# Designing a nanobody against a DUF2147 domain-containing protein

Target, from a Cytophagales bacterium: MKSLLIILGLTLIGQSALAQQTGSIEGKWRDNEKNAVVLIYKQDGKYYGKLVAADDPKKNAHIQQNTIIVLDAFEWEEDDEYCCGTLYQPEEDRRLDGSLELLDNNTLEVTGYWGWFSGSRDWTRIKD

Starting nanobody, numbered sequentially rather than by an antibody scheme: EVQLVESGGGLVQAGGSLRLSCVASGITSGLLDMAWYRQPPGNERDWVATIRLDRTRYADSVKGRFTVSRDNAKNTLYLQMNSLEPEDTATYYCWDRIRKIWGQGTLVTVSS

Every structure and effect on binding described here is computed, not measured in an experiment.

## 1. Positions 55 and 57

The first variant makes two changes in the nanobody's CDR2, R55->K and R57->K, and comes out ahead in the prediction. K55 keeps the salt bridge to target E101 but loses the one to E109. K57 still pairs with target D79, E81 and E101, and binder R52 gains a bridge to E81. Lysine preserves the positive charge that suits this acidic patch, though the contacts do not clearly explain the gain. This variant becomes the parent.

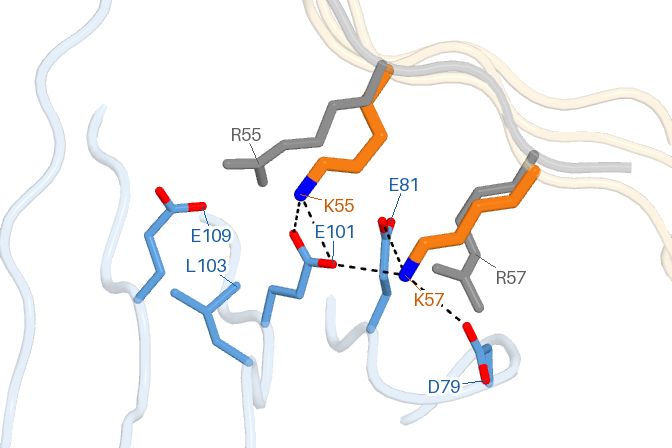
R55->K and R57->K near target D79, E81, E101 and E109, with old side chains in gray, new ones in orange and target residues in blue. Here and below, any dashes link polar atoms that lie close in one sampled model; the text counts only contacts that most of the models share.

## 2. Positions 29 and 53

With S29->L in CDR1 and L53->T in CDR2, the prediction falls far behind the parent. Binder S29 rests against target G115, and L53 against Y113 and S118. Leucine may crowd the first site, while threonine offers less hydrophobic surface at the second. The variant has no reliable binding geometry, so neither idea can be checked, and both changes are dropped.

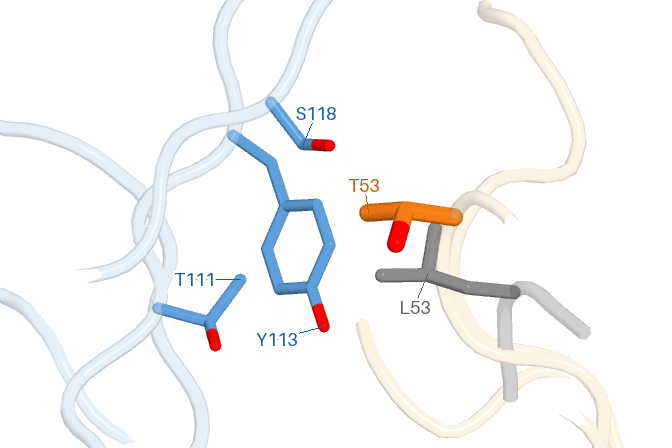
L53->T beside target T111, Y113 and S118.

## 3. Positions 53 and 98

Pairing L53->E with I98->V in CDR3 also comes out far behind in the prediction. In the parent, both side chains lie against target Y113, and I98 also meets target D97. Glutamate brings negative charge toward an already acidic face, and valine shortens the CDR3 contact. Either could explain why the variant cannot be placed with confidence. The parent stays.

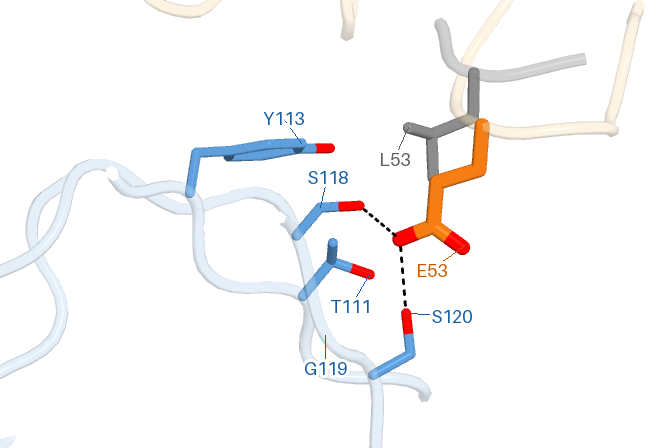
L53->E with target T111, Y113, S118 and S120.

## 4. Positions 33 and 97

D33->Y in CDR1 and R97->K in CDR3 together come out ahead in the prediction. Binder D33 only grazes target S99 and Y113, whereas Y33 hydrogen-bonds to E81 and packs against C83 and S99. K97 retains the packing on target E77 and C83, with its salt bridges moving from E78 and E81 to E77 and E78. Replacing an acid with a ring that reaches the target's strands plausibly helps, but the two changes cannot be credited separately. Both pass into the new parent.

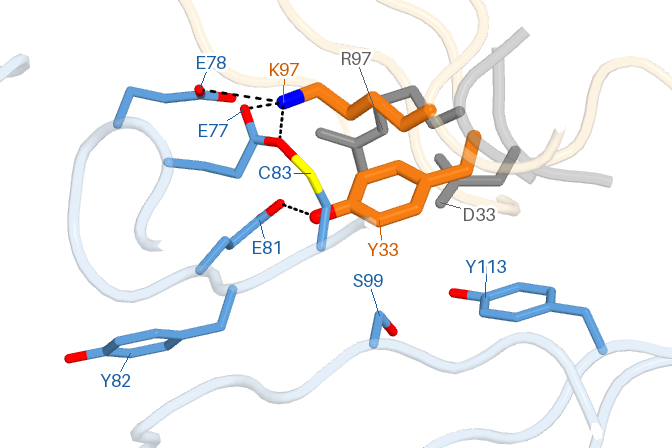
D33->Y and R97->K among target E77, E78, E81, C83 and S99.

## 5. Positions 52 and 53

The CDR2 changes R52->T and L53->M put the variant far behind in the prediction. Binder R52 bridges three target glutamates, E81, E101 and E109, and short, neutral threonine cannot replace those ion pairs. Methionine stays hydrophobic where L53 meets target Y113 and S118, so the lost charge seems the likelier cause. No dependable complex emerges, and the parent is kept.

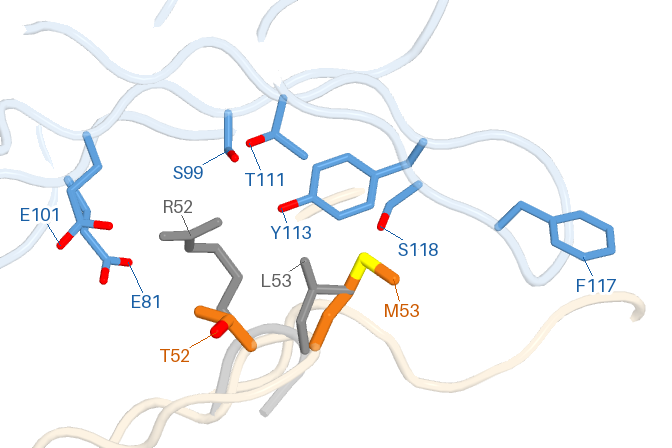
R52->T and L53->M, with the variant laid onto the parent's pose, near target E81, E101, Y113 and S118.

## 6. Positions 30 and 53

A variant carrying G30->P in CDR1 and L53->T comes out about level in the prediction. P30 packs against target W116, which glycine only brushes, while T53 keeps little of leucine's contact with Y113 and S118. Binder L32 and N72 lose their packing on W116, and framework Y37 gains a hydrogen bond to target E78. Gains and losses may cancel, and the parent stays. Since threonine is tolerated here, suspicion in variant 2 shifts toward S29->L.

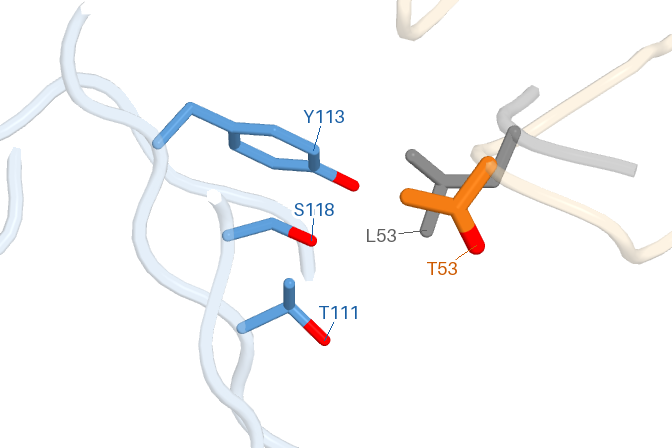
L53->T next to target T111, Y113 and S118.

## 7. Positions 53 and 97

Combining L53->W with K97->L leaves the prediction far behind. Tryptophan may be too large for leucine's place against target Y113 and S118. At binder position 97, leucine cannot form lysine's salt bridges to target E77 and E78. With no credible docking to distinguish these explanations, both changes are discarded.

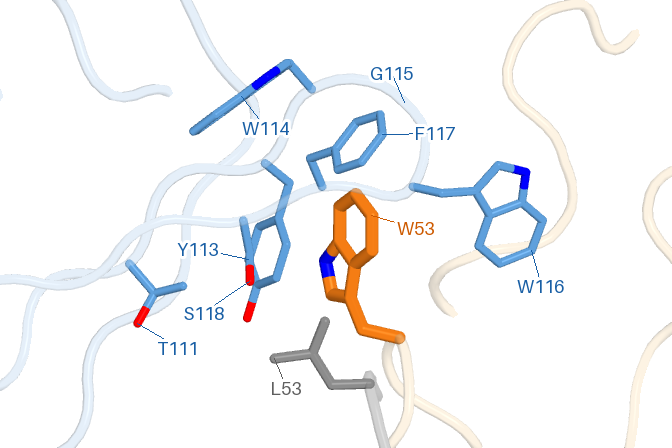
L53->W alongside target Y113, W116, F117 and S118.

## 8. Positions 30 and 32

G30->N and L32->M, both in CDR1, come out behind in the prediction. N30 packs against target W116, M32 adds F117 to leucine's contacts with Y113 and W116, and binder R52 gains packing on E101. However, binder S29 loses target G115, and L53 loses Y113 and S118. The new side chains may make their contacts by displacing their neighbors. The parent is retained.

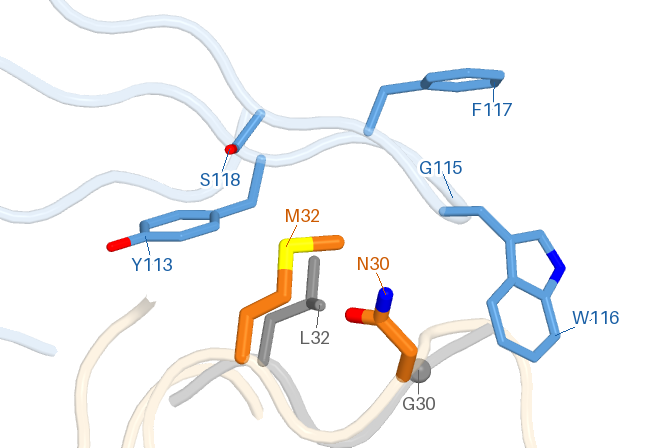
G30->N and L32->M near target Y113, G115, W116 and F117.

## 9. Positions 50 and 58

The prediction moves neither ahead nor behind to any real degree with T50->V and Y58->S in CDR2. Valine lacks the hydroxyl through which T50 hydrogen-bonds to target E78, and it only skims E78 and E81. Serine gives up the marginal contact of Y58 with target L18. Neither interaction appears essential, and the parent is unchanged.

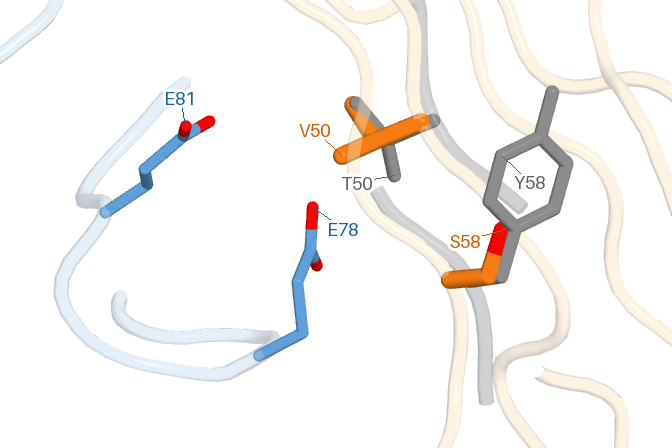
T50->V and Y58->S with target E78 and E81.

## 10. Positions 32 and 52

L32->Y with R52->L comes out far behind in the prediction. Tyrosine adds bulk where binder L32 fits against target Y113 and W116, and leucine removes the charge that pairs R52 with E81, E101 and E109. As in variant 5, losing this arginine coincides with an uncertain binding mode, although a second change again clouds the cause. Neither is kept.

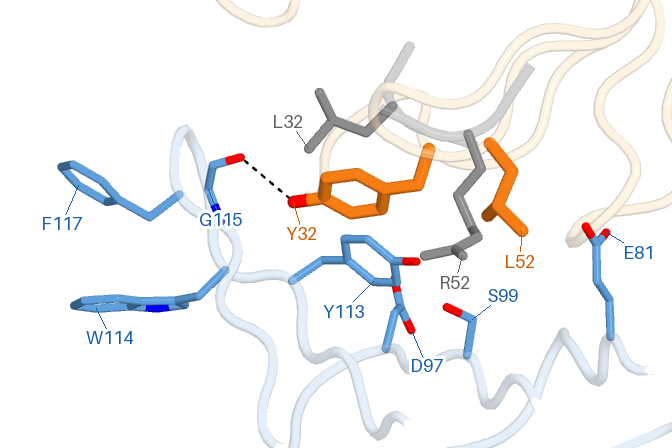
L32->Y and R52->L near target E81, S99, Y113 and F117.

## 11. Positions 30 and 33

Two CDR1 changes, G30->D and Y33->S, send the prediction far behind. Aspartate adds an acid where glycine lightly touches target G115 and W116. Serine is probably too short to reproduce the hydrogen bond from Y33 to target E81 or its packing on C83 and S99. The variant finds no convincing position on the target, and the parent stays.

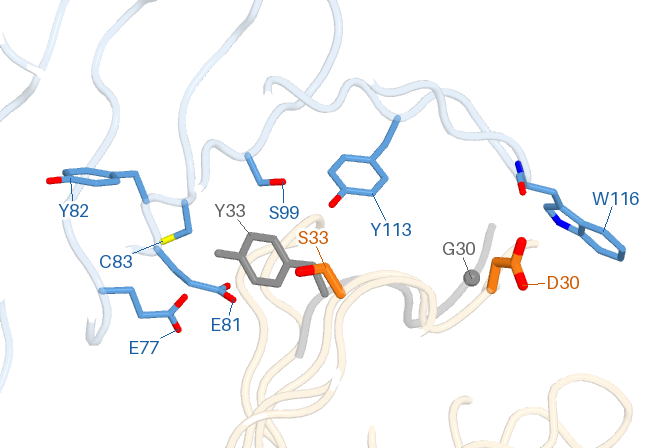
G30->D and Y33->S with target E81, C83, S99 and W116.

## 12. Positions 55 and 97

The variant with K55->R and K97->P comes out behind in the prediction. R55 regains the salt bridge to target E109, but P97 loses those to E77 and E78 and touches only C83. Binder L32 also loses target W116, Y33 its hydrogen bond to E81, and L53 its packing on Y113. Proline removes a charge and constrains the CDR3 backbone, which may outweigh the restored bridge. The parent is kept.

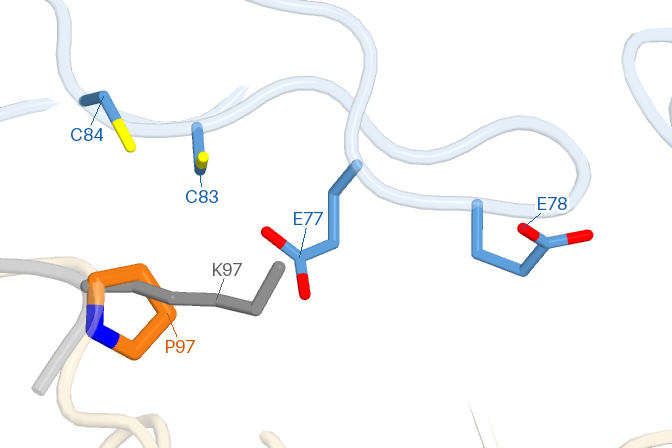
K97->P beside target E77, E78, C83 and C84.

## 13. Positions 58 and 98

Y58->F and I98->Y land far behind in the prediction. Binder position 58 hardly reaches target L18 and tolerates serine in variant 9, so attention falls on position 98. A tyrosine ring may not fit where isoleucine sits against target D97 and Y113, though the modelled complex is too uncertain to show this. Both changes are dropped.

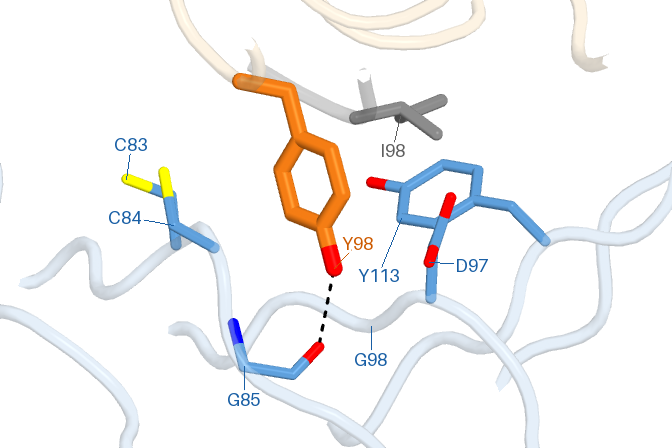
I98->Y among target C83, C84, D97 and Y113.

## 14. Positions 57 and 98

With K57->R and I98->G, the variant again comes out far behind in the prediction. Arginine at 57 pairs with target D79, E81 and E101 in the starting design, just as lysine does in the parent. Glycine, which removes the side chain touching target D97 and Y113, is therefore the likelier reason that no trustworthy pose is found. The parent stays.

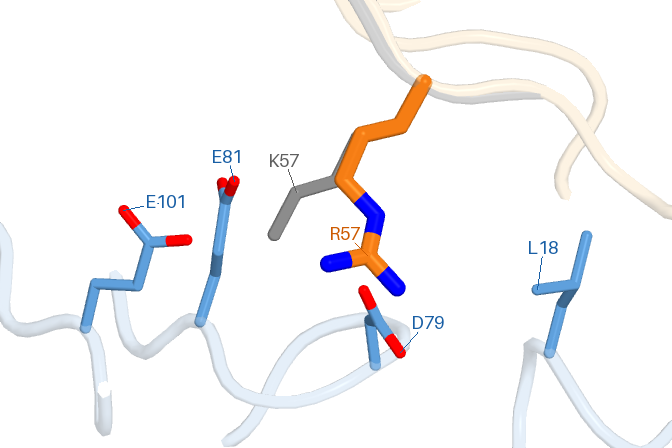
K57->R, with the variant laid onto the parent's pose, near target L18, D79, E81 and E101.

## 15. Positions 57 and 98

The prediction puts K57->E plus I98->M far behind, and the nanobody docks differently. The charge reversal forfeits salt bridges to target D79, E81 and E101, and leaves E57 close to the like charge of E78. M98 keeps contact with target D97 but exchanges Y113 for C84. Repulsion plausibly contributes to the shift, and neither change is carried forward.

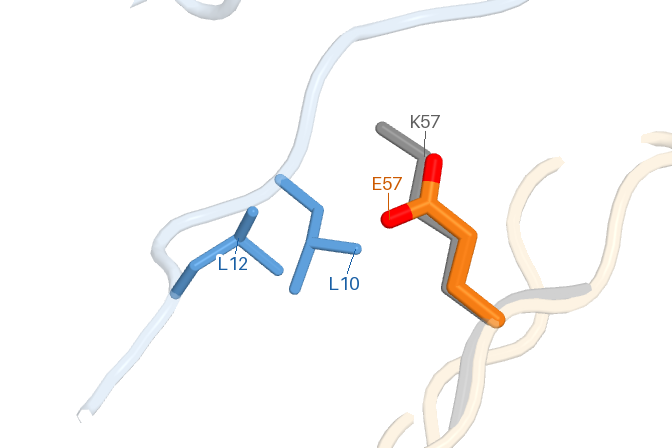
K57->E, with the parent laid onto the variant's pose, near target L10 and L12.

## 16. Positions 50 and 97

T50->S together with K97->H comes out far behind in the prediction, also in an altered pose. S50 makes no lasting contact in place of the hydrogen bond to target E78. H97 hydrogen-bonds to target E77 and packs against C84, but lysine's salt bridges are gone. Since position 50 tolerates valine, the shorter, mostly neutral histidine is the stronger suspect. The parent is retained.

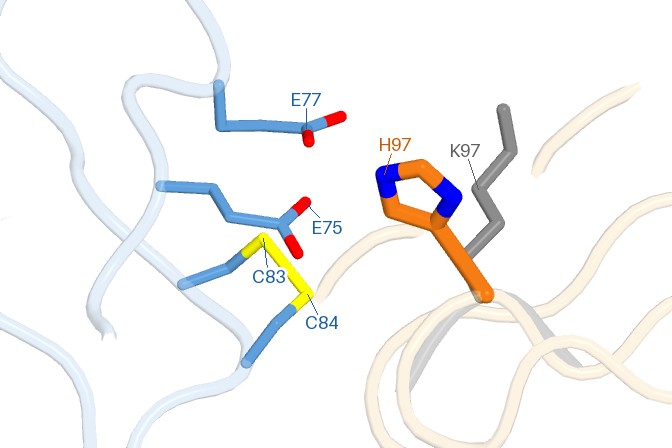
K97->H, with the parent laid onto the variant's pose, near target E75, E77, C83 and C84.

## 17. Positions 97 and 100

K97->R and K100->R, both in CDR3, come out ahead in the prediction. R97 still packs against target E77 and C83, and bridges E77, D79 and E81 instead of E77 and E78. R100 keeps the packing and backbone hydrogen bond with target C84 and adds a salt bridge to target D97. Binder Y33 gains packing on E81 and Y113, and W47 on D79, while K57 loses its packing and salt bridge with D79. Arginine's long reach and broad charged group may suit these scattered acids. Both changes are kept.

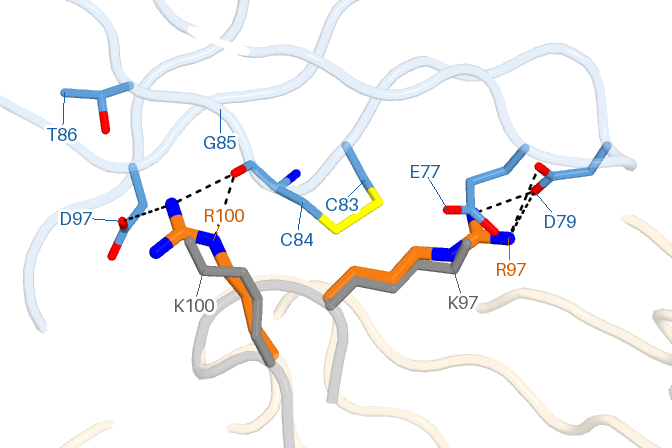
K97->R and K100->R among target E77, D79, C83, C84 and D97.

## The resulting design and what the target favors

Variant 17 is the best design, coming out far ahead of the start in the prediction, with a confidently modelled interface. It carries D33->Y, R55->K, R57->K and K100->R, while position 97 has returned to arginine.

Final nanobody: EVQLVESGGGLVQAGGSLRLSCVASGITSGLLYMAWYRQPPGNERDWVATIRLDKTKYADSVKGRFTVSRDNAKNTLYLQMNSLEPEDTATYYCWDRIRRIWGQGTLVTVSS

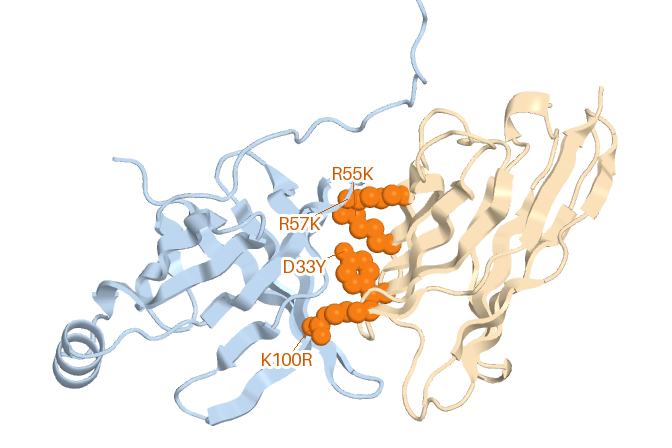
The final complex, with the target in pale blue, the nanobody in pale orange and side chains that differ from the start as orange spheres.

The predictions favor long, positively charged side chains against the target's acidic strands and loop. Binder R52, K55 and K57 cover target E81, E101 and E109, R97 engages E77, D79 and E81, and R100 reaches D97. Framework Y37 and W47 support them at target E77 to D79.

Beside these charges, the predictions favor tyrosine at binder position 33, where it can both pack and hydrogen-bond, and medium-sized aliphatic residues at L32, L53 and I98 around target Y113. A small residue at 29 appears to suit target G115, while positions 50 and 58 seem more forgiving.

Changes to avoid include removing the positive charge at 52 or 97, placing acids at 53 or 57, shrinking Y33, and adding aromatic bulk at 32, 53 or 98. Every replacement of I98 comes out far behind in the prediction. Because all changes are made in pairs, these preferences remain inferences about individual positions.